Designing a nanobody against a Hyphomicrobiales nucleotidyltransferase family protein

The target is a nucleotidyltransferase family protein from Hyphomicrobiales, possibly a single domain of it: MSKTDVMERLRQDQRDLRSRGVVSAALFGSVARGDAGPESDIDIVVRLDERRVPKGLGFFGFLDDLQQDLGRMLGRSVDVIPEPRPGSRLEREIAKDRSVVF

The starting nanobody, numbered sequentially rather than by an antibody scheme, is: QVQLQESGGGLVQPGGSLRLSCAASGRTFESDAMSWFRQAPGKEREFVATALDVFGLTFYADSVQGRFTVSRDNAKNTVYLQMNSLKPEDTAVYYCAIWSSRRWSVEPDYWGQGTQVTVSS

Predicted complex (target, then binder):
Amino acid sequence: MSKTDVMERLRQDQRDLRSRGVVSAALFGSVARGDAGPESDIDIVVRLDERRVPKGLGFFGFLDDLQQDLGRMLGRSVDVIPEPRPGSRLEREIAKDRSVVF
Amino acid sequence: QVQLQESGGGLVQPGGSLRLSCAASGRTFESDAMSWFRQAPGKEREFVATALDVFGLTFYADSVQGRFTVSRDNAKNTVYLQMNSLKPEDTAVYYCAIWSSRRWSVEPDYWGQGTQVTVSS
């Protein structure tokens, strides 16, 4: 599944994602760079509406559910992370190949 | 091999304070959640606090909110739990735990050995 196919699929699901508290989504990693193999994970970074995010252990379950649902929709292993803190090492790594979906 | 070592437990009077430390080794954990759980005698292990520093997130159990503060020092691969206004019901073995990022589940991937905290007059 190409970068363009992944982005199109995610945009088709945008209304549902926003209803679950996803404010924005972007691809990063090998799919975003265009060098993914057939078995590569799809890496997605999301900005979440803090008013809709569960606290405590519920937060982990929320991310796990989102990750599993997107994996079923895309037919591939999906890794979802929340937006890293500004200035963090992880933010800088993501910025190298970030592709905004919505 | 990932190893977690807790320290800082002990006996303290009600209203007192303790600071727990958990040193992690084996790899860098900057992007992982570092958490504290506790288990009182005859009770199930329960969540206390977590720090997801790279995402700017901290979470606390309701029973400790406002009294406990989780923090971390990534250069030392160490998470801390500052416990203030301690009560007898805080008596438990406190465990350090780590969730690997991108494996968002209700089960941590790594556990420490635990450190005893006893709050008694």

All structures and effects on binding here are a model's informed guesses, and none has been measured.

Trial 1, L57T + F59L in CDR2, is predicted to diminish binding. Originally, both binder residues rest against the target's F59, and the binder's F59 also reaches target K55 and G56. The altered nanobody cannot be placed with confidence, so its contacts are unknown. Shrinking two neighboring hydrophobic side chains may remove too much support.

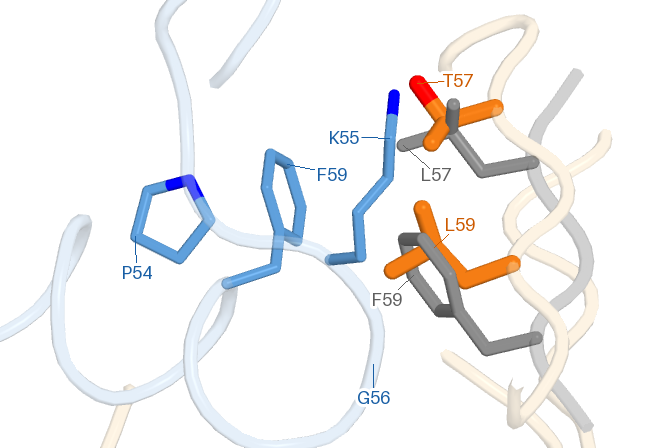
L57T + F59L near target K55, G56 and F59, with old side chains in gray, new ones in orange and target residues in blue. Only one of the repeated predictions is pictured each time, with dashes for its possible hydrogen bonds; the text counts only contacts that most of the models share.

Trial 2, W104Y in CDR3, leaves predicted binding about the same. The tryptophan lies against target F60, L63, D64, Q67 and I81 and hydrogen bonds to the backbone of V80. Tyrosine keeps only F60 and L63, so the contacts do not explain why it fares as well. The starting design stays.

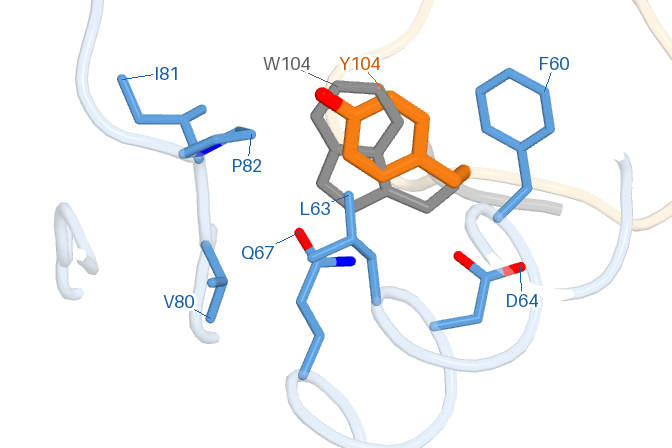
W104Y among target F60, L63, D64, Q67, V80 and I81.

In trial 3, S31T in CDR1 makes no appreciable difference to expected binding. Serine and threonine both just graze target L90, so the added methyl group seems to find little to do. Elsewhere, binder R102 stops packing against target D79. The change is dropped.

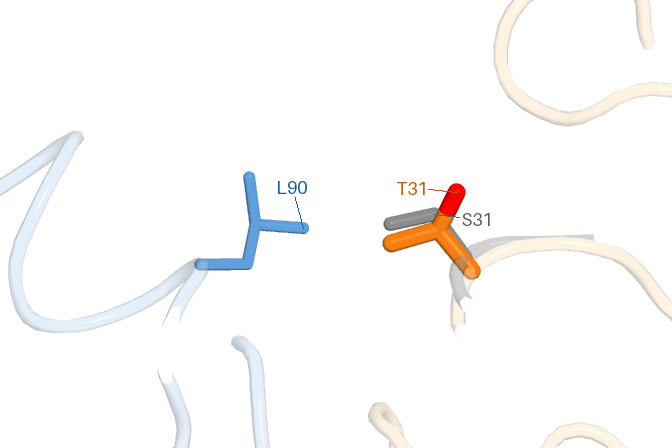
S31T beside target L90.

Trial 4, T28I in CDR1, is predicted to boost binding. Neither residue makes lasting contact with the target, and binder R102 actually loses its salt bridge to target D43 and its packing against D79. The contacts offer no explanation, though an effect on loop shape is possible. T28I is carried forward.

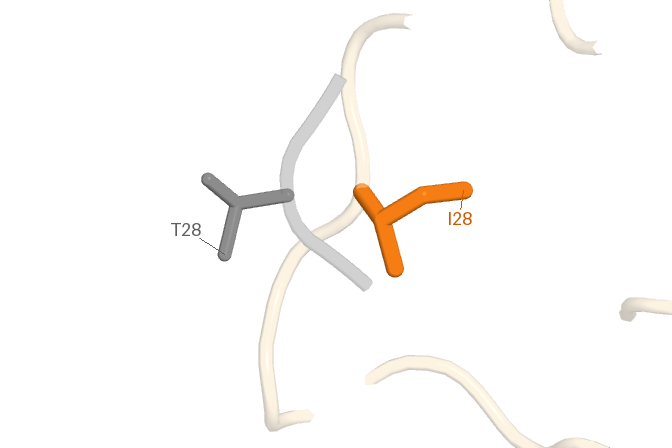
T28I, with the old binder overlaid on the new pose and no target residue near enough to draw.

With V54F in CDR2, trial 5 is expected to be a weaker binder than the best design so far. Like valine, phenylalanine forms a backbone hydrogen bond with target R85 and touches L90. It adds contact with target P84, but the neighboring binder F55 loses L90. The larger ring may be getting in its neighbor's way.

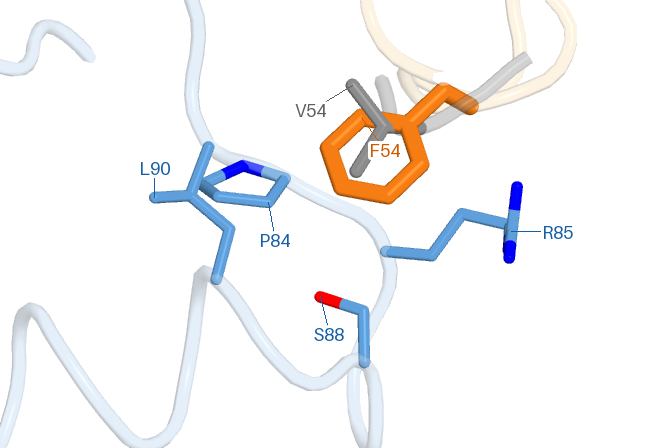
V54F near target P84, R85, S88 and L90.

Trial 6 tries D53G + G56L in CDR2, and the pair is predicted to diminish binding. Binder D53 holds target R85 through a salt bridge and a backbone hydrogen bond, while glycine hardly reaches it. Leucine at 56 now leans on R85, but probably cannot replace an opposite charge. The two effects are not separated here.

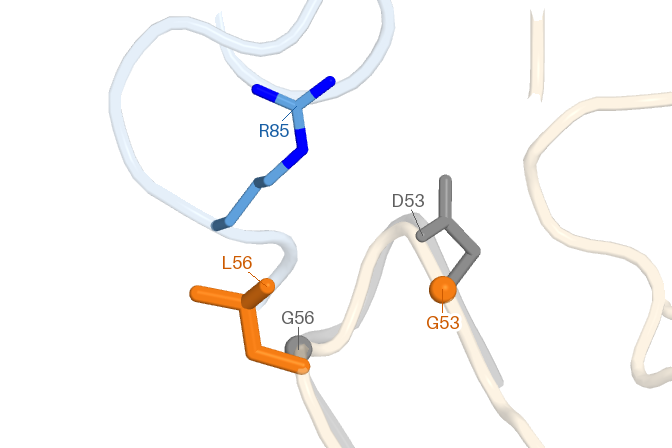
D53G + G56L around target R85.

Trial 7, S35I + L57T, also yields a weaker predicted binder. In CDR1, isoleucine turns a glancing contact with target F60 into real packing. In CDR2, threonine gives up the leucine's contact with target F59. Both designs with L57T fare worse, which suggests that the leucine is useful, although it is never changed alone.

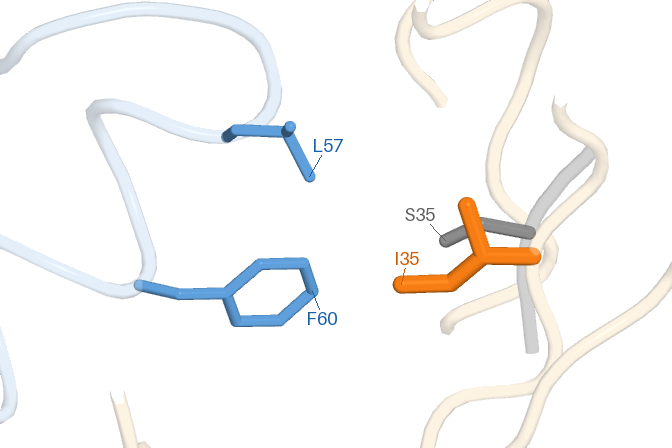
S35I near target L57 and F60.

Trial 8, A33P + W99H, is expected to be a stronger binder. Proline in CDR1 keeps the alanine's contact with target F60. Histidine in CDR3 also stays on F60, while giving up the tryptophan's contact with target L57. Binder W104 gains packing on target I81 and P82, and binder R102 gains a backbone hydrogen bond to Q67. A stiffer CDR1 or a smaller ring at 99 may let CDR3 settle more closely. Both changes join T28I in the best design so far.

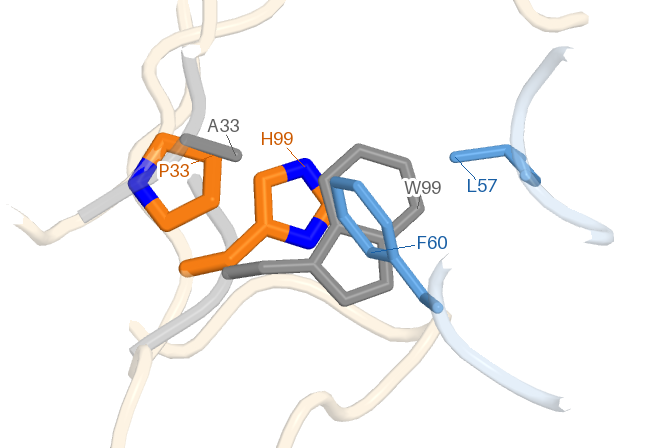
A33P + W99H beside target L57 and F60.

In trial 9, F59L on its own is predicted to diminish binding. The binder's leucine still touches target G56 and F59 and picks up F60, but loses K55, while binder L52 comes off target F60. A flat aromatic ring seems to cover this junction of loop and helix better than a branched chain, which also fits trial 1.

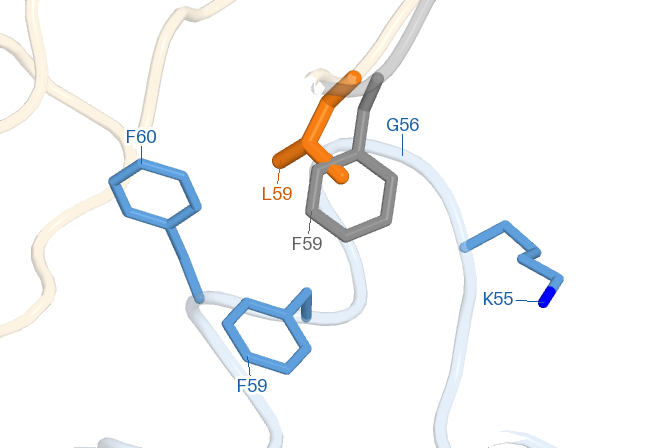
F59L against target K55, G56, F59 and F60.

Trial 10, E30W + F55L, is expected to be a much weaker binder. Position 30 in CDR1 only skims the target around R89 and L90 with either side chain. In CDR2, F55 nestles against target I81, P82 and L90, whereas leucine keeps just P82 of these and touches target F59 instead. Binder W104 loses I81 too. Disrupting this hydrophobic cluster is the likelier cause, though E30W may contribute.

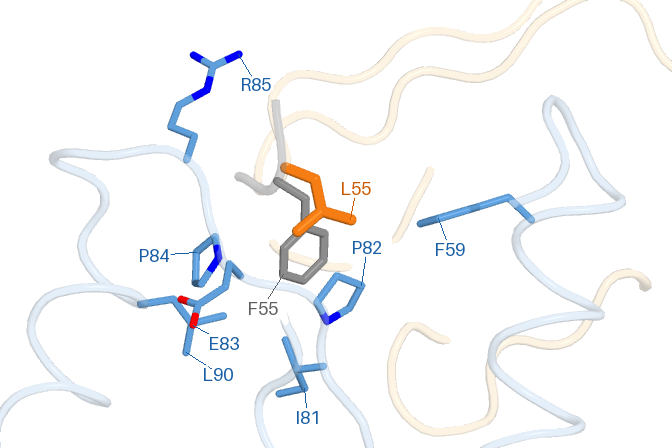
F55L near target F59, I81, P82 and L90.

Predicted binding also falls with S31F + T50L in trial 11. Phenylalanine in CDR1 now presses on target L90, and leucine in CDR2 on target F60, where the old residues made only light contact. The added contacts do not account for the loss, though there may be too little room for one of these side chains.

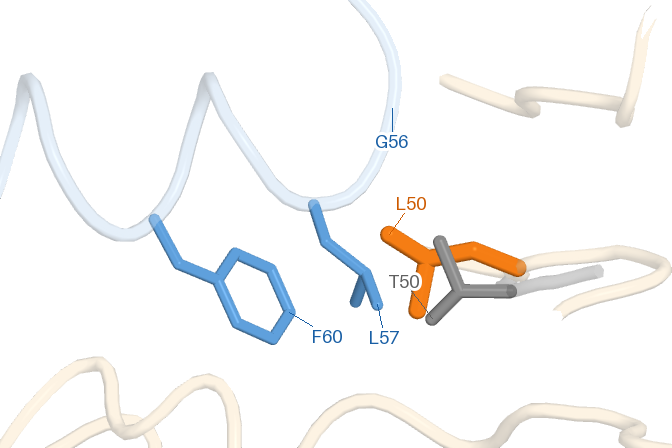
T50L near target G56, L57 and F60.

Trial 12, P33F + G56A, is predicted to diminish binding sharply. Phenylalanine touches target F60 as proline did, and alanine makes firmer contact with target R85 than glycine. Binder R102 gains a salt bridge to target D41, but binder L52 loses target F59. A bulky ring at 33 plausibly crowds the packing around F60.

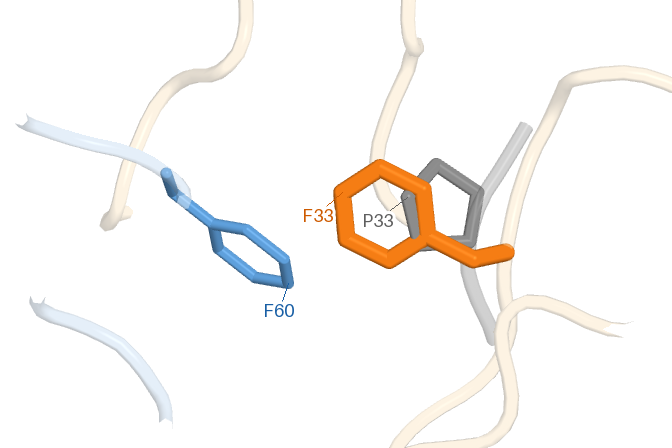
P33F against target F60.

G56T in trial 13 leaves expected binding essentially unchanged and is not kept. Threonine rests on target R85, which glycine only brushes, to no apparent benefit. Since position 56 tolerates a side chain, suspicion falls more heavily on D53G in trial 6 and P33F in trial 12.

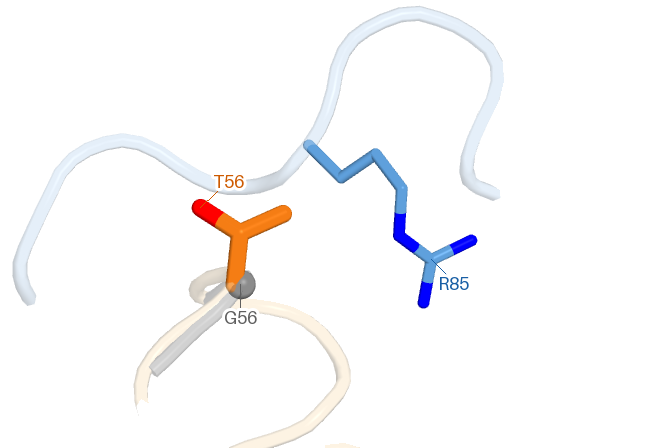
G56T beside target R85.

Trial 14, V54A + R102L, is predicted to boost binding. Alanine in CDR2 gives up packing on target L90 but keeps the backbone hydrogen bond with R85. Leucine in CDR3 likewise keeps the arginine's backbone hydrogen bond to target Q67. Both positions seem to work through their main chain, making larger side chains dispensable, although no new contact explains the gain. The pair is carried forward, with neither change able to claim the credit alone.

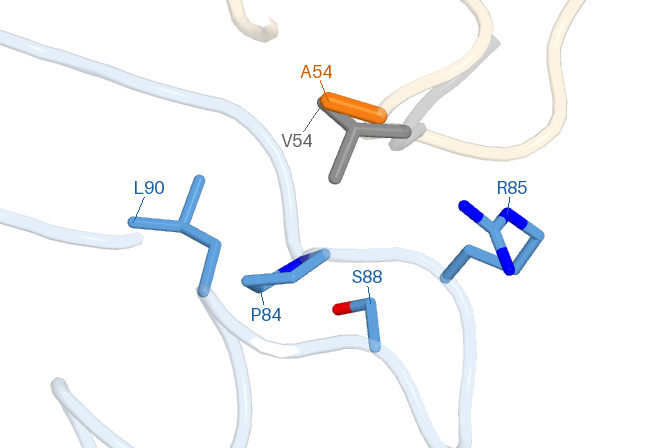
V54A near target P84, R85, S88 and L90.

Trial 15 returns to W104Y, which now gives a far weaker predicted binder. Tyrosine keeps target F60, L63, D64 and the hydrogen bond to the V80 backbone. It adds packing on Q67 and V80, and binder L102 picks up target D79, but the tryptophan's contacts with I81 and P82 are lost. The same change was neutral in trial 2, so the larger ring may matter more now that it reaches P82 as well.

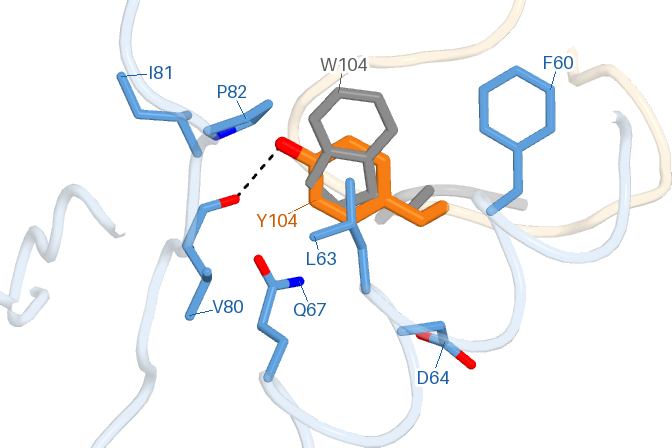
W104Y among target F60, L63, D64, Q67, V80, I81 and P82.

Trial 16, D53F + A54W in CDR2, is expected to weaken binding. Both backbone hydrogen bonds with target R85 survive, and tryptophan adds packing on target R89 and L90, but the salt bridge to R85 disappears. The result echoes both the lost charge in trial 6 and the added bulk in trial 5, so either could be responsible.

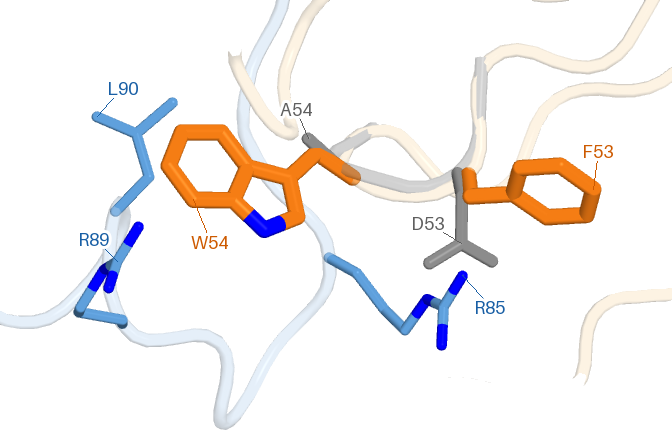
D53F + A54W near target R85, R89 and L90.

The best design overall comes from trial 14 and carries T28I + A33P + V54A + W99H + R102L. It has a confidently modelled interface and is expected to be a much stronger binder than the starting nanobody.

Its sequence is: QVQLQESGGGLVQPGGSLRLSCAASGRIFESDPMSWFRQAPGKEREFVATALDAFGLTFYADSVQGRFTVSRDNAKNTVYLQMNSLKPEDTAVYYCAIHSSLRWSVEPDYWGQGTQVTVSS

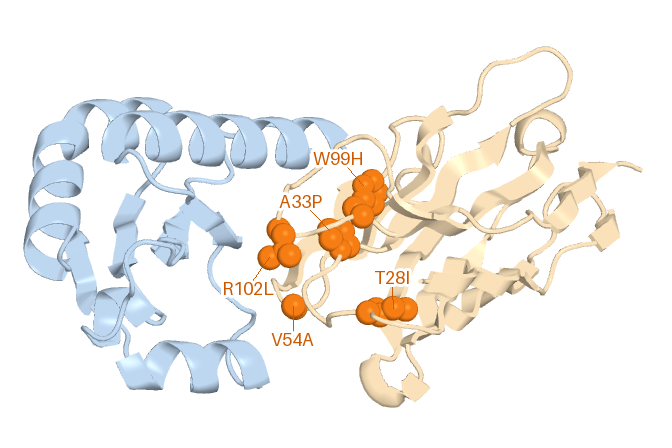
The final complex, with the target in pale blue, the binder in pale orange and side chains that differ from the start as orange spheres.

The predictions favor a binder that covers the target's hydrophobic L57, F59 and F60 and continues across I81, P82 and L90. Three binder aromatics appear central: W104 spanning target F60 to P82 and hydrogen bonding to the V80 backbone, F55 against I81, P82 and L90, and F59 over target K55, G56 and F59. Binder L52 and L57 add leucine packing on target F59, while framework F37 and F47 and CDR3's V106 cover target L57. Next to target F60, the compact pairing of binder P33 and H99 is preferred.

At target R85, the predictions favor an acidic binder residue at 53 and a small one at 54, with their backbone hydrogen bonds intact. Binder position 102 appears to need no charge, and isoleucine at 28 helps for reasons the contacts do not reveal. The changes to avoid are shrinking the three aromatics or binder L57, removing the charge at 53, and adding bulk at 33, 35, 50 or 54 just to gain contact, though several of these were tried only in pairs.